# Edits to a minibinder against intraflagellar transport 20

The target is intraflagellar transport 20 from Gnathostomata.

Target sequence: MAKDPLAEAGLHFDELNKLRVLEPEVDQKTRELKEECEDFVDKMGQFQKIVGGLIELVDELAKEAETEKMKMLVHSFSGL

Starting binder: MSKKRRKKKRKIIKELEEFKKDLKEHLKILQALAEEDEENKEIIEKLIEMIETMIELSKKFIRALKKL

Here is the predicted structure of the unmutated complex.
Amino acid sequence: MAKDPLAEAGLHFDELNKLRVLEPEVDQKTRELKEECEDFVDKMGQFQKIVGGLIELVDELAKEAETEKMKMLVHSFSGL
Amino acid sequence: MSKKRRKKKRKIIKELEEFKKDLKEHLKILQALAEEDEENKEIIEKLIEMIETMIELSKKFIRALKKL
């Protein structure tokens, strides 16, 4: 049975004795969840940077393999 | 593989190991939050699942790099 008419009206007194709108605990948890989602997006950005470096390495290795193939063809041709 | 590329490979492995460690620490925070917040538990568990996926991808990339 609710006996606090201020709380039923969505109001409370803060630590400065000012009347304020009661902020539900759900709203605070929504803010915390939003912060965790924002941190997740930041972690994704960090991961993308690391994977970008990996992609560059693989691309360099692929180019190196093609260059070695070309060198072997030229060397064979020079023996003519 | 050249000396320069071998050094780059080792740098990327180190970055993935450190990133994986950071994700595991963050996972503990989200797991505690999921136990606290019944209303948002389903959404928090989806975040946990996505972080777990990044950890697994990081492990796979490290293994692939070590074979390279």

All structures and outcomes are computed predictions, and none has been confirmed by experiment.

## Trial 1: K8R + F19H + D37W + L47I

In binder helix 1, K8 salt-bridges target E56 and touches L57, while F19 lies against target K43, Q46, F47 and I50. Loop residue D37 meets target K29, and L47 in helix 2 meets target C37 and F40. The edits are predicted to render the binder less potent, so the starting design remains the current lead. No reliable bound structure emerges, leaving the cause unresolved.

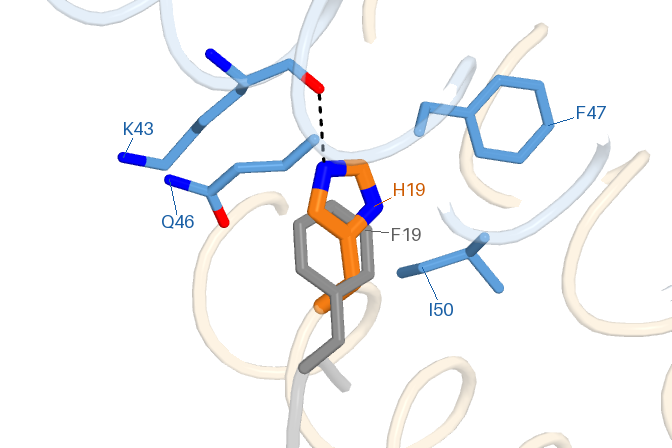
F19H (old side chain gray, new orange) with target K43, Q46, F47 and I50 (blue). Dashes in these pictures mark polar contacts in a single prediction; the discussion ignores those that don't recur across predictions.

## Trial 2: L16F

L16, in helix 1, contacts only target I50. With L16F, the binder may well bind more avidly in the model, and the variant becomes the current lead. F16 reaches target F47, I50, V51 and L54, although binder F61 loses target V51. The larger ring probably fills this hydrophobic patch more completely.

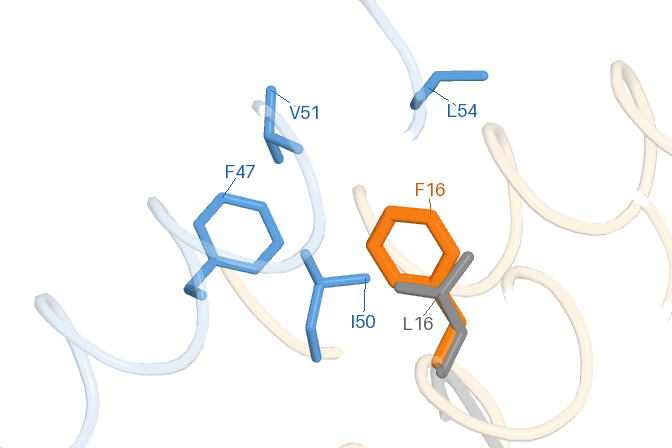
L16F with target F47, I50, V51 and L54.

## Trial 3: M1E + M50L

N-terminal M1 rests on target L61, and M50 in helix 2 on target F40. With both edits in place, predicted binding is worse, and they are dropped. L50 keeps its contact, but E1 only grazes target E64, and binder R5 loses its salt bridge to target E60. An added acid may suit this acidic region poorly, though neither edit is isolated.

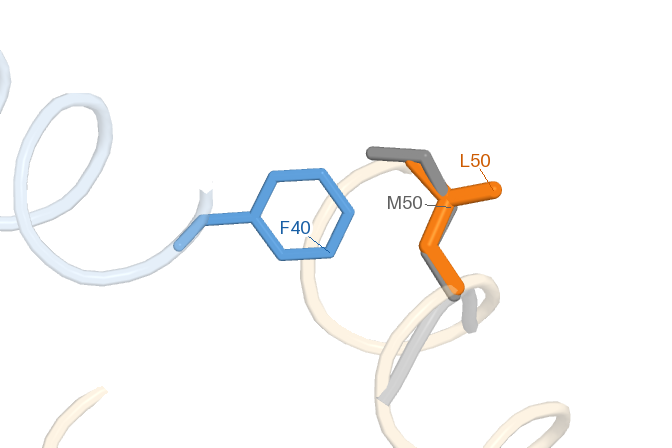
M50L with target F40.

## Trial 4: E15D + F19I

In helix 1, E15 touches target I50, and F19 spans target K43, Q46, F47 and I50. The variant and the current lead are predicted to bind about equally, so the lead stays. D15 retains target I50, while I19 keeps only target Q46 and I50. A smaller hydrophobic residue appears sufficient at 19 in this pairing.

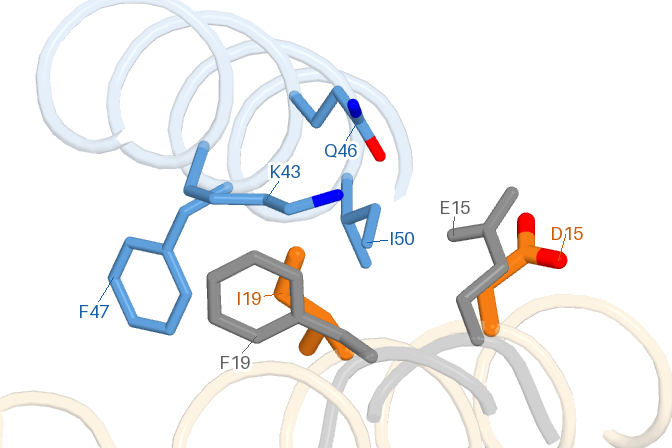
F19I + E15D with target K43, Q46, F47 and I50.

## Trial 5: F16L + E36P + F61N + L65Q

F16 covers the patch from target F47 to L54. From helix 2, F61 touches target F47 and L54, and L65 also meets that leucine. The backbone of binder E36, in helix 1, hydrogen-bonds to target K29. The predicted outcome is a large loss of binding, and the edits are discarded. The complex cannot be modelled reliably. Thinning three hydrophobic contacts and placing proline in a helix could each contribute.

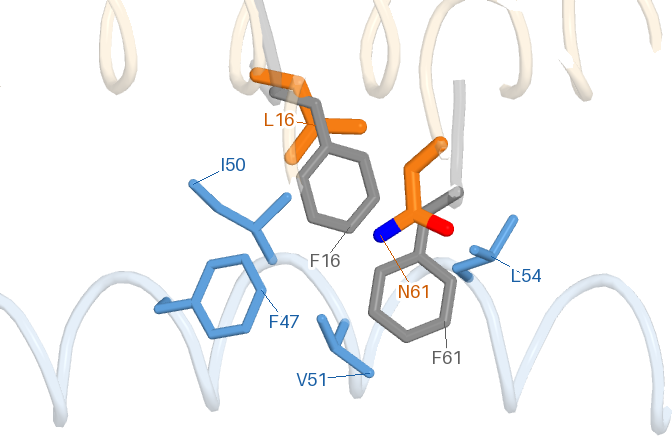
F16L + F61N with target F47, I50, V51 and L54.

## Trial 6: K9V + I12L

In helix 1, K9 touches target L57, and I12 touches target G53, L54 and L57. The edits render the binder neither more nor less potent in the prediction and are not kept. Both replacements retain these contacts, suggesting that other aliphatic side chains can serve here, although binder M1 and R5 lose some packing.

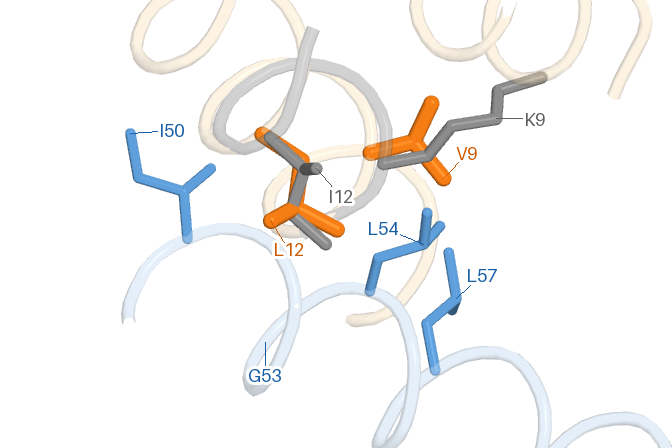
I12L + K9V with target I50, G53, L54 and L57.

## Trial 7: S58N

S58, in helix 2, makes only marginal contact with target F47. With S58N, the binder is expected to bind less avidly, and the current lead stands. N58 is just as marginal, so the contacts do not explain the loss.

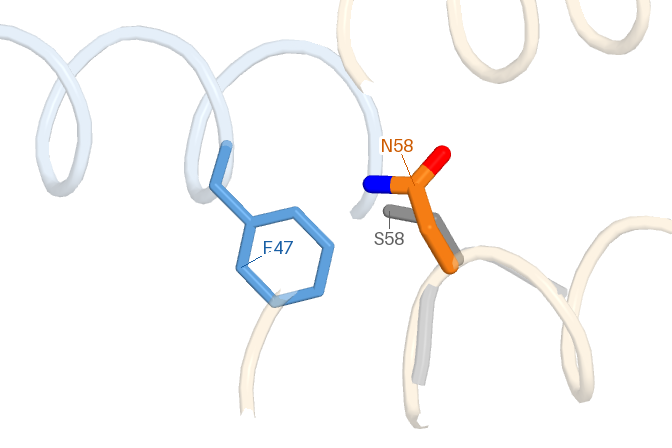
S58N with target F47, the old binder overlaid on the new pose.

## Trial 8: K9Y

K9 lies against target L57 from helix 1. With tyrosine in its place, predicted binding is far worse, and the edit is rejected. Y9 still touches target L57, but binder M1 and L68 both lose target L61, and binder K8 loses its salt bridge to target E56. Since valine is tolerated in trial 6, the ring's bulk is a likelier cause than the lost charge.

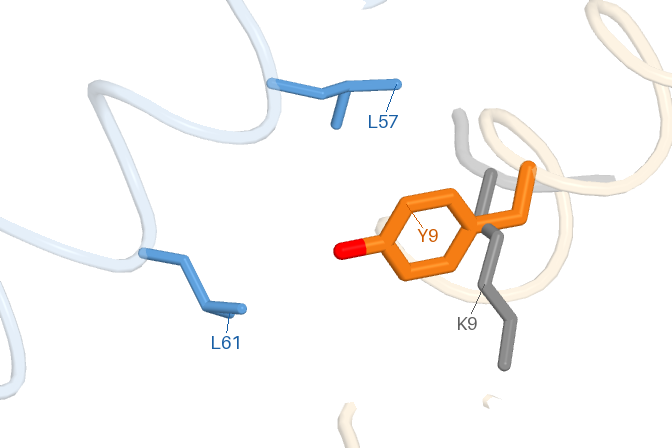
K9Y with target L57 and L61.

## Trial 9: F19Y + L23S + E36Q + L65F

Along helix 1, F19 contacts target K43, Q46, F47 and I50, L23 contacts target K43, and the E36 backbone bonds to target K29. L65, in helix 2, touches target L54. The variant is predicted to bind far more weakly than the current lead and is set aside. Without a dependable bound structure, the loss cannot be traced to any one edit.

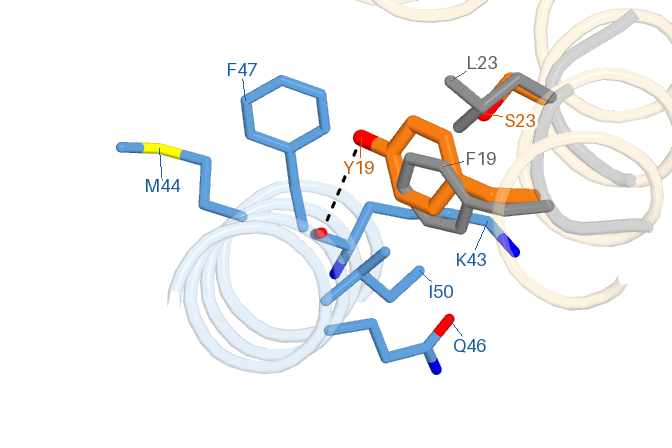
F19Y + L23S with target K43, M44, Q46, F47 and I50.

## Trial 10: I43F

Binder I43, in helix 2, just brushes target L33. The computed outcome of I43F is no real change in binding, so isoleucine stays. F43 packs against target L33 and C37, but binder M54 loses target F40 and binder F61 loses target F47. These shifts may cancel out.

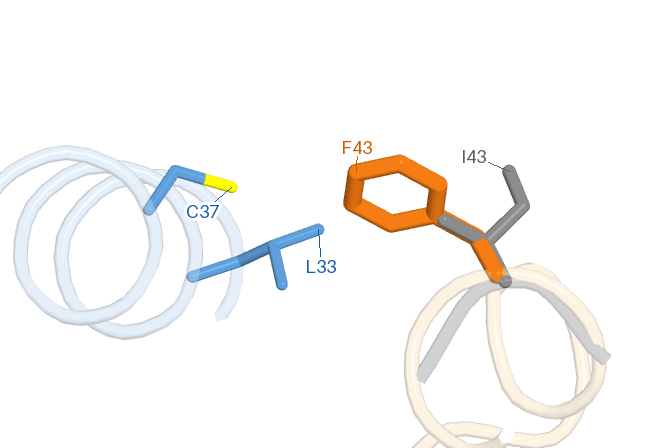
I43F with target L33 and C37, the old binder overlaid on the new pose.

## Trial 11: L33F

Binder L33, in helix 1, lightly touches target E32 and E36. L33F leaves predicted potency about the same and is not adopted. The ring lies against target E32, L33 and E36, but extra packing on this largely acidic surface appears to add little.

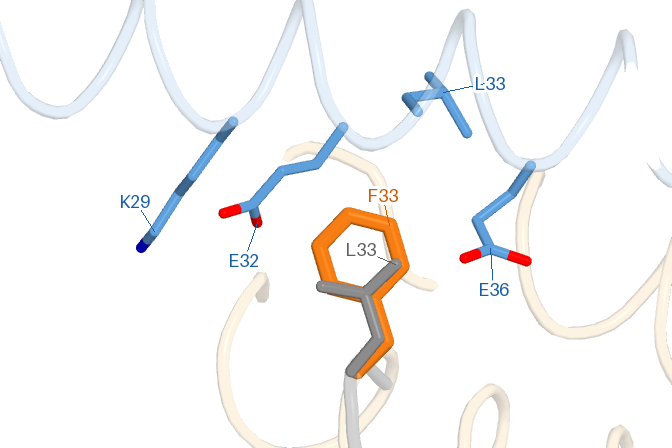
L33F with target K29, E32, L33 and E36.

## Trial 12: F16L + I51D

F16 contacts target F47, I50, V51 and L54, while I51 in helix 2 rests on target F40. With these edits, the binder may well bind less avidly in the model, and neither is kept. L16 reaches only target I50, and D51 scarcely meets target F40. Undoing the gain of trial 2 probably contributes, and a carboxylate beside an aromatic ring may add to the cost.

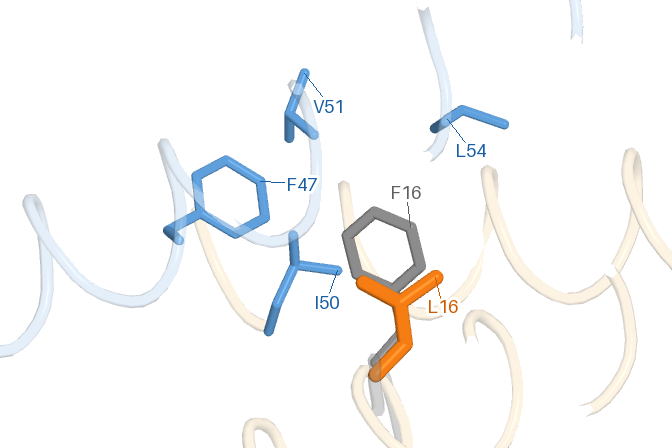
F16L with target F47, I50, V51 and L54.

## Trial 13: H26S + L33M

In helix 1, H26 hydrogen-bonds to target E36 and D39, while binder L33 skims target E32 and E36. With both edits in place, predicted binding is better, and the variant becomes the current lead. S26 keeps the bond to target D39, and M33 packs against target E32, L33 and E36. Phenylalanine makes the same contacts without benefit in trial 11, so the gain may reflect methionine's flexibility, the smaller residue at 26, or both.

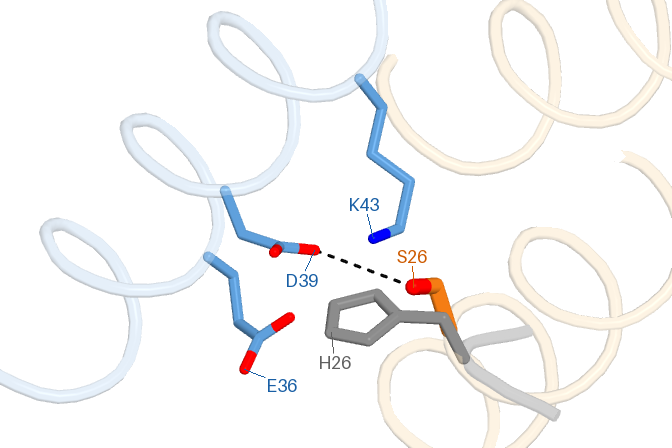
H26S with target E36, D39 and K43.

## Trial 14: I43F + L47M

In helix 2, I43 now packs against target L33, and L47 against target F40. The variant is predicted to bind about as well as the current lead, which is retained. Both new side chains also reach target C37, but covering that residue seems insufficient for a gain.

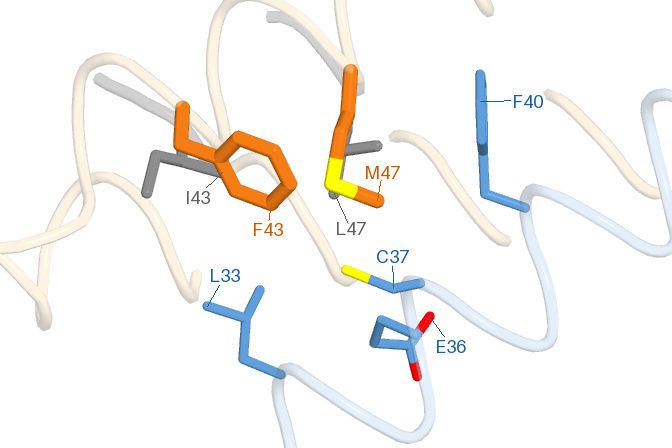
L47M + I43F with target L33, E36, C37 and F40.

## Trial 15: M50Q + F61H

In helix 2, M50 touches target F40, and F61 touches target F47 and L54. The predicted outcome is essentially unchanged binding, and the edits are not carried forward. Both replacements keep these contacts, perhaps because their similar shapes make up for their greater polarity.

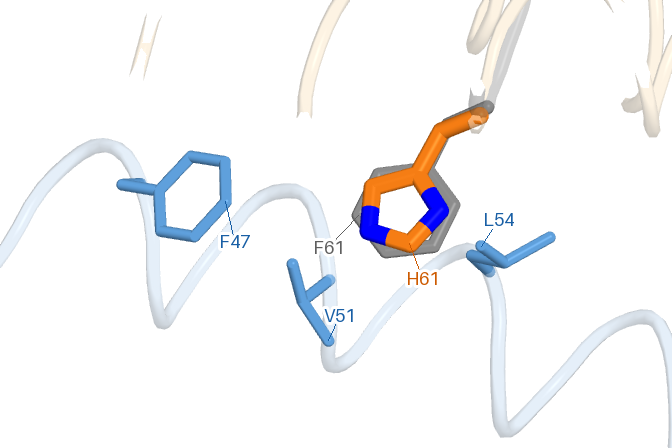
F61H with target F47, V51 and L54.

## Trial 16: R5S + L30K + L47M + M50T

In helix 1, R5 lies along target L57 and L61 and salt-bridges target E60 and E64, while L30 touches target E36. L47 and M50, in helix 2, both meet target F40. The edits are predicted to render the binder more potent, and all four enter the current lead.

K30 forms salt bridges with target E36 and D39. S5 gives up the arginine's contacts for a hydrogen bond to target E64, which binder S2 now also bonds. M47 adds target C37, and T50 retains target F40. Placing a positive charge by two acids is a plausible source of the gain, but no edit is isolated.

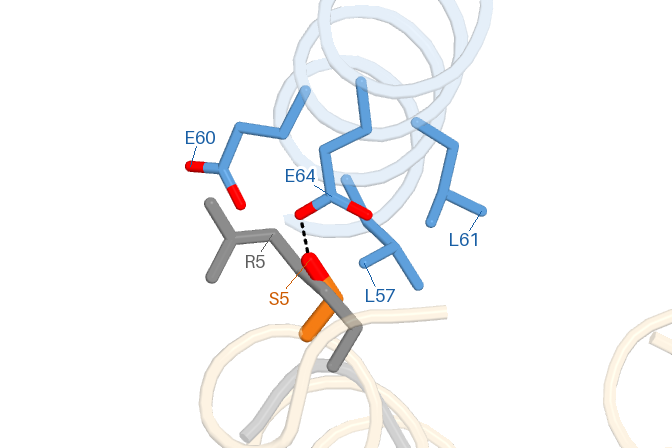
R5S with target L57, E60, L61 and E64.

## Trial 17: S2Y + L23D + M33K + I44N

N-terminal S2 hydrogen-bonds to target E64. In helix 1, L23 touches target K43, and M33 touches target E32, L33 and E36. I44, in helix 2, meets target L33. With these edits, the binder is expected to bind less avidly, so the current lead stands.

D23 and K33 form salt bridges with target K43 and E36, respectively, and Y2 bonds to target E68. However, packing on target L33 largely disappears, as do the bonds from binder position 2 to target E64 and from binder S26 to target D39. These losses may outweigh the new pairings.

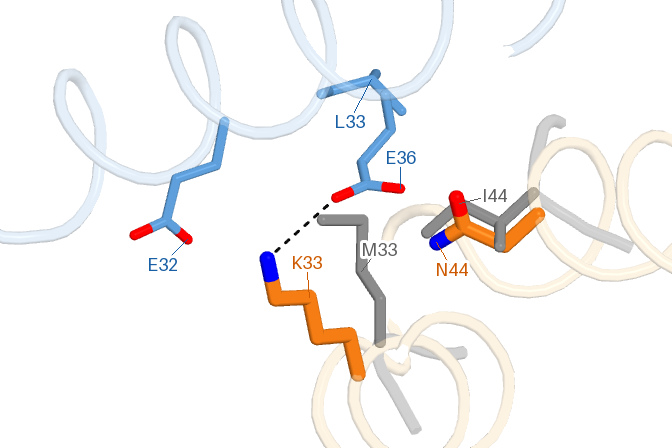
M33K + I44N with target E32, L33 and E36.

## Final design and target preferences

The best design, from trial 16, carries R5S + L16F + H26S + L30K + L33M + L47M + M50T. It is predicted to bind far better than the starting binder, with a confidently modelled interface.

Final binder: MSKKSRKKKRKIIKEFEEFKKDLKESLKIKQAMAEEDEENKEIIEKMIETIETMIELSKKFIRALKKL

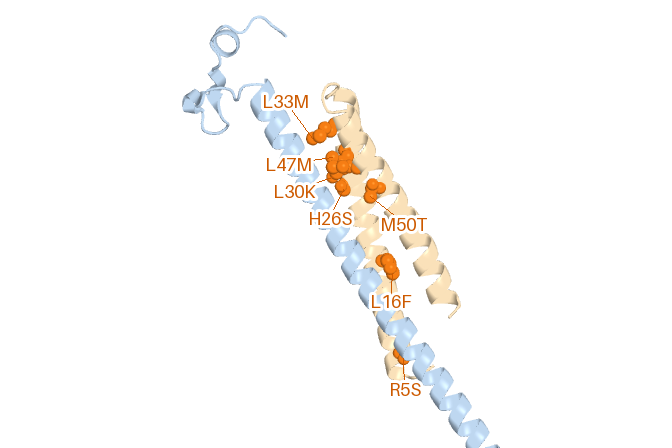
The final complex, with the target pale blue, the binder pale orange and side chains that differ from the start as orange spheres.

The predictions favor hydrophobic coverage of the target's helical face from F40 through F47, I50, V51 and L54 to L57. Phenylalanine at binder position 16 gives the only gain isolated to one edit. Binder I12, F19, I51, M54, L57, F61 and L65 supply much of the remaining packing, with some latitude at 12, 19, 50 and 61.

Around the target's acids, the favored combinations place lysine at binder position 30 for target E36 and D39, serine at 26 for target D39, and serines at 2 and 5 for target E64. Binder K8 pairs with target E56 and E60, while binder M33 and I44 cover target L33.

The predictions disfavor tyrosine at binder position 9, asparagine at 58, and combinations that strip hydrophobic packing from the central patch or from target L33, even when new salt bridges form.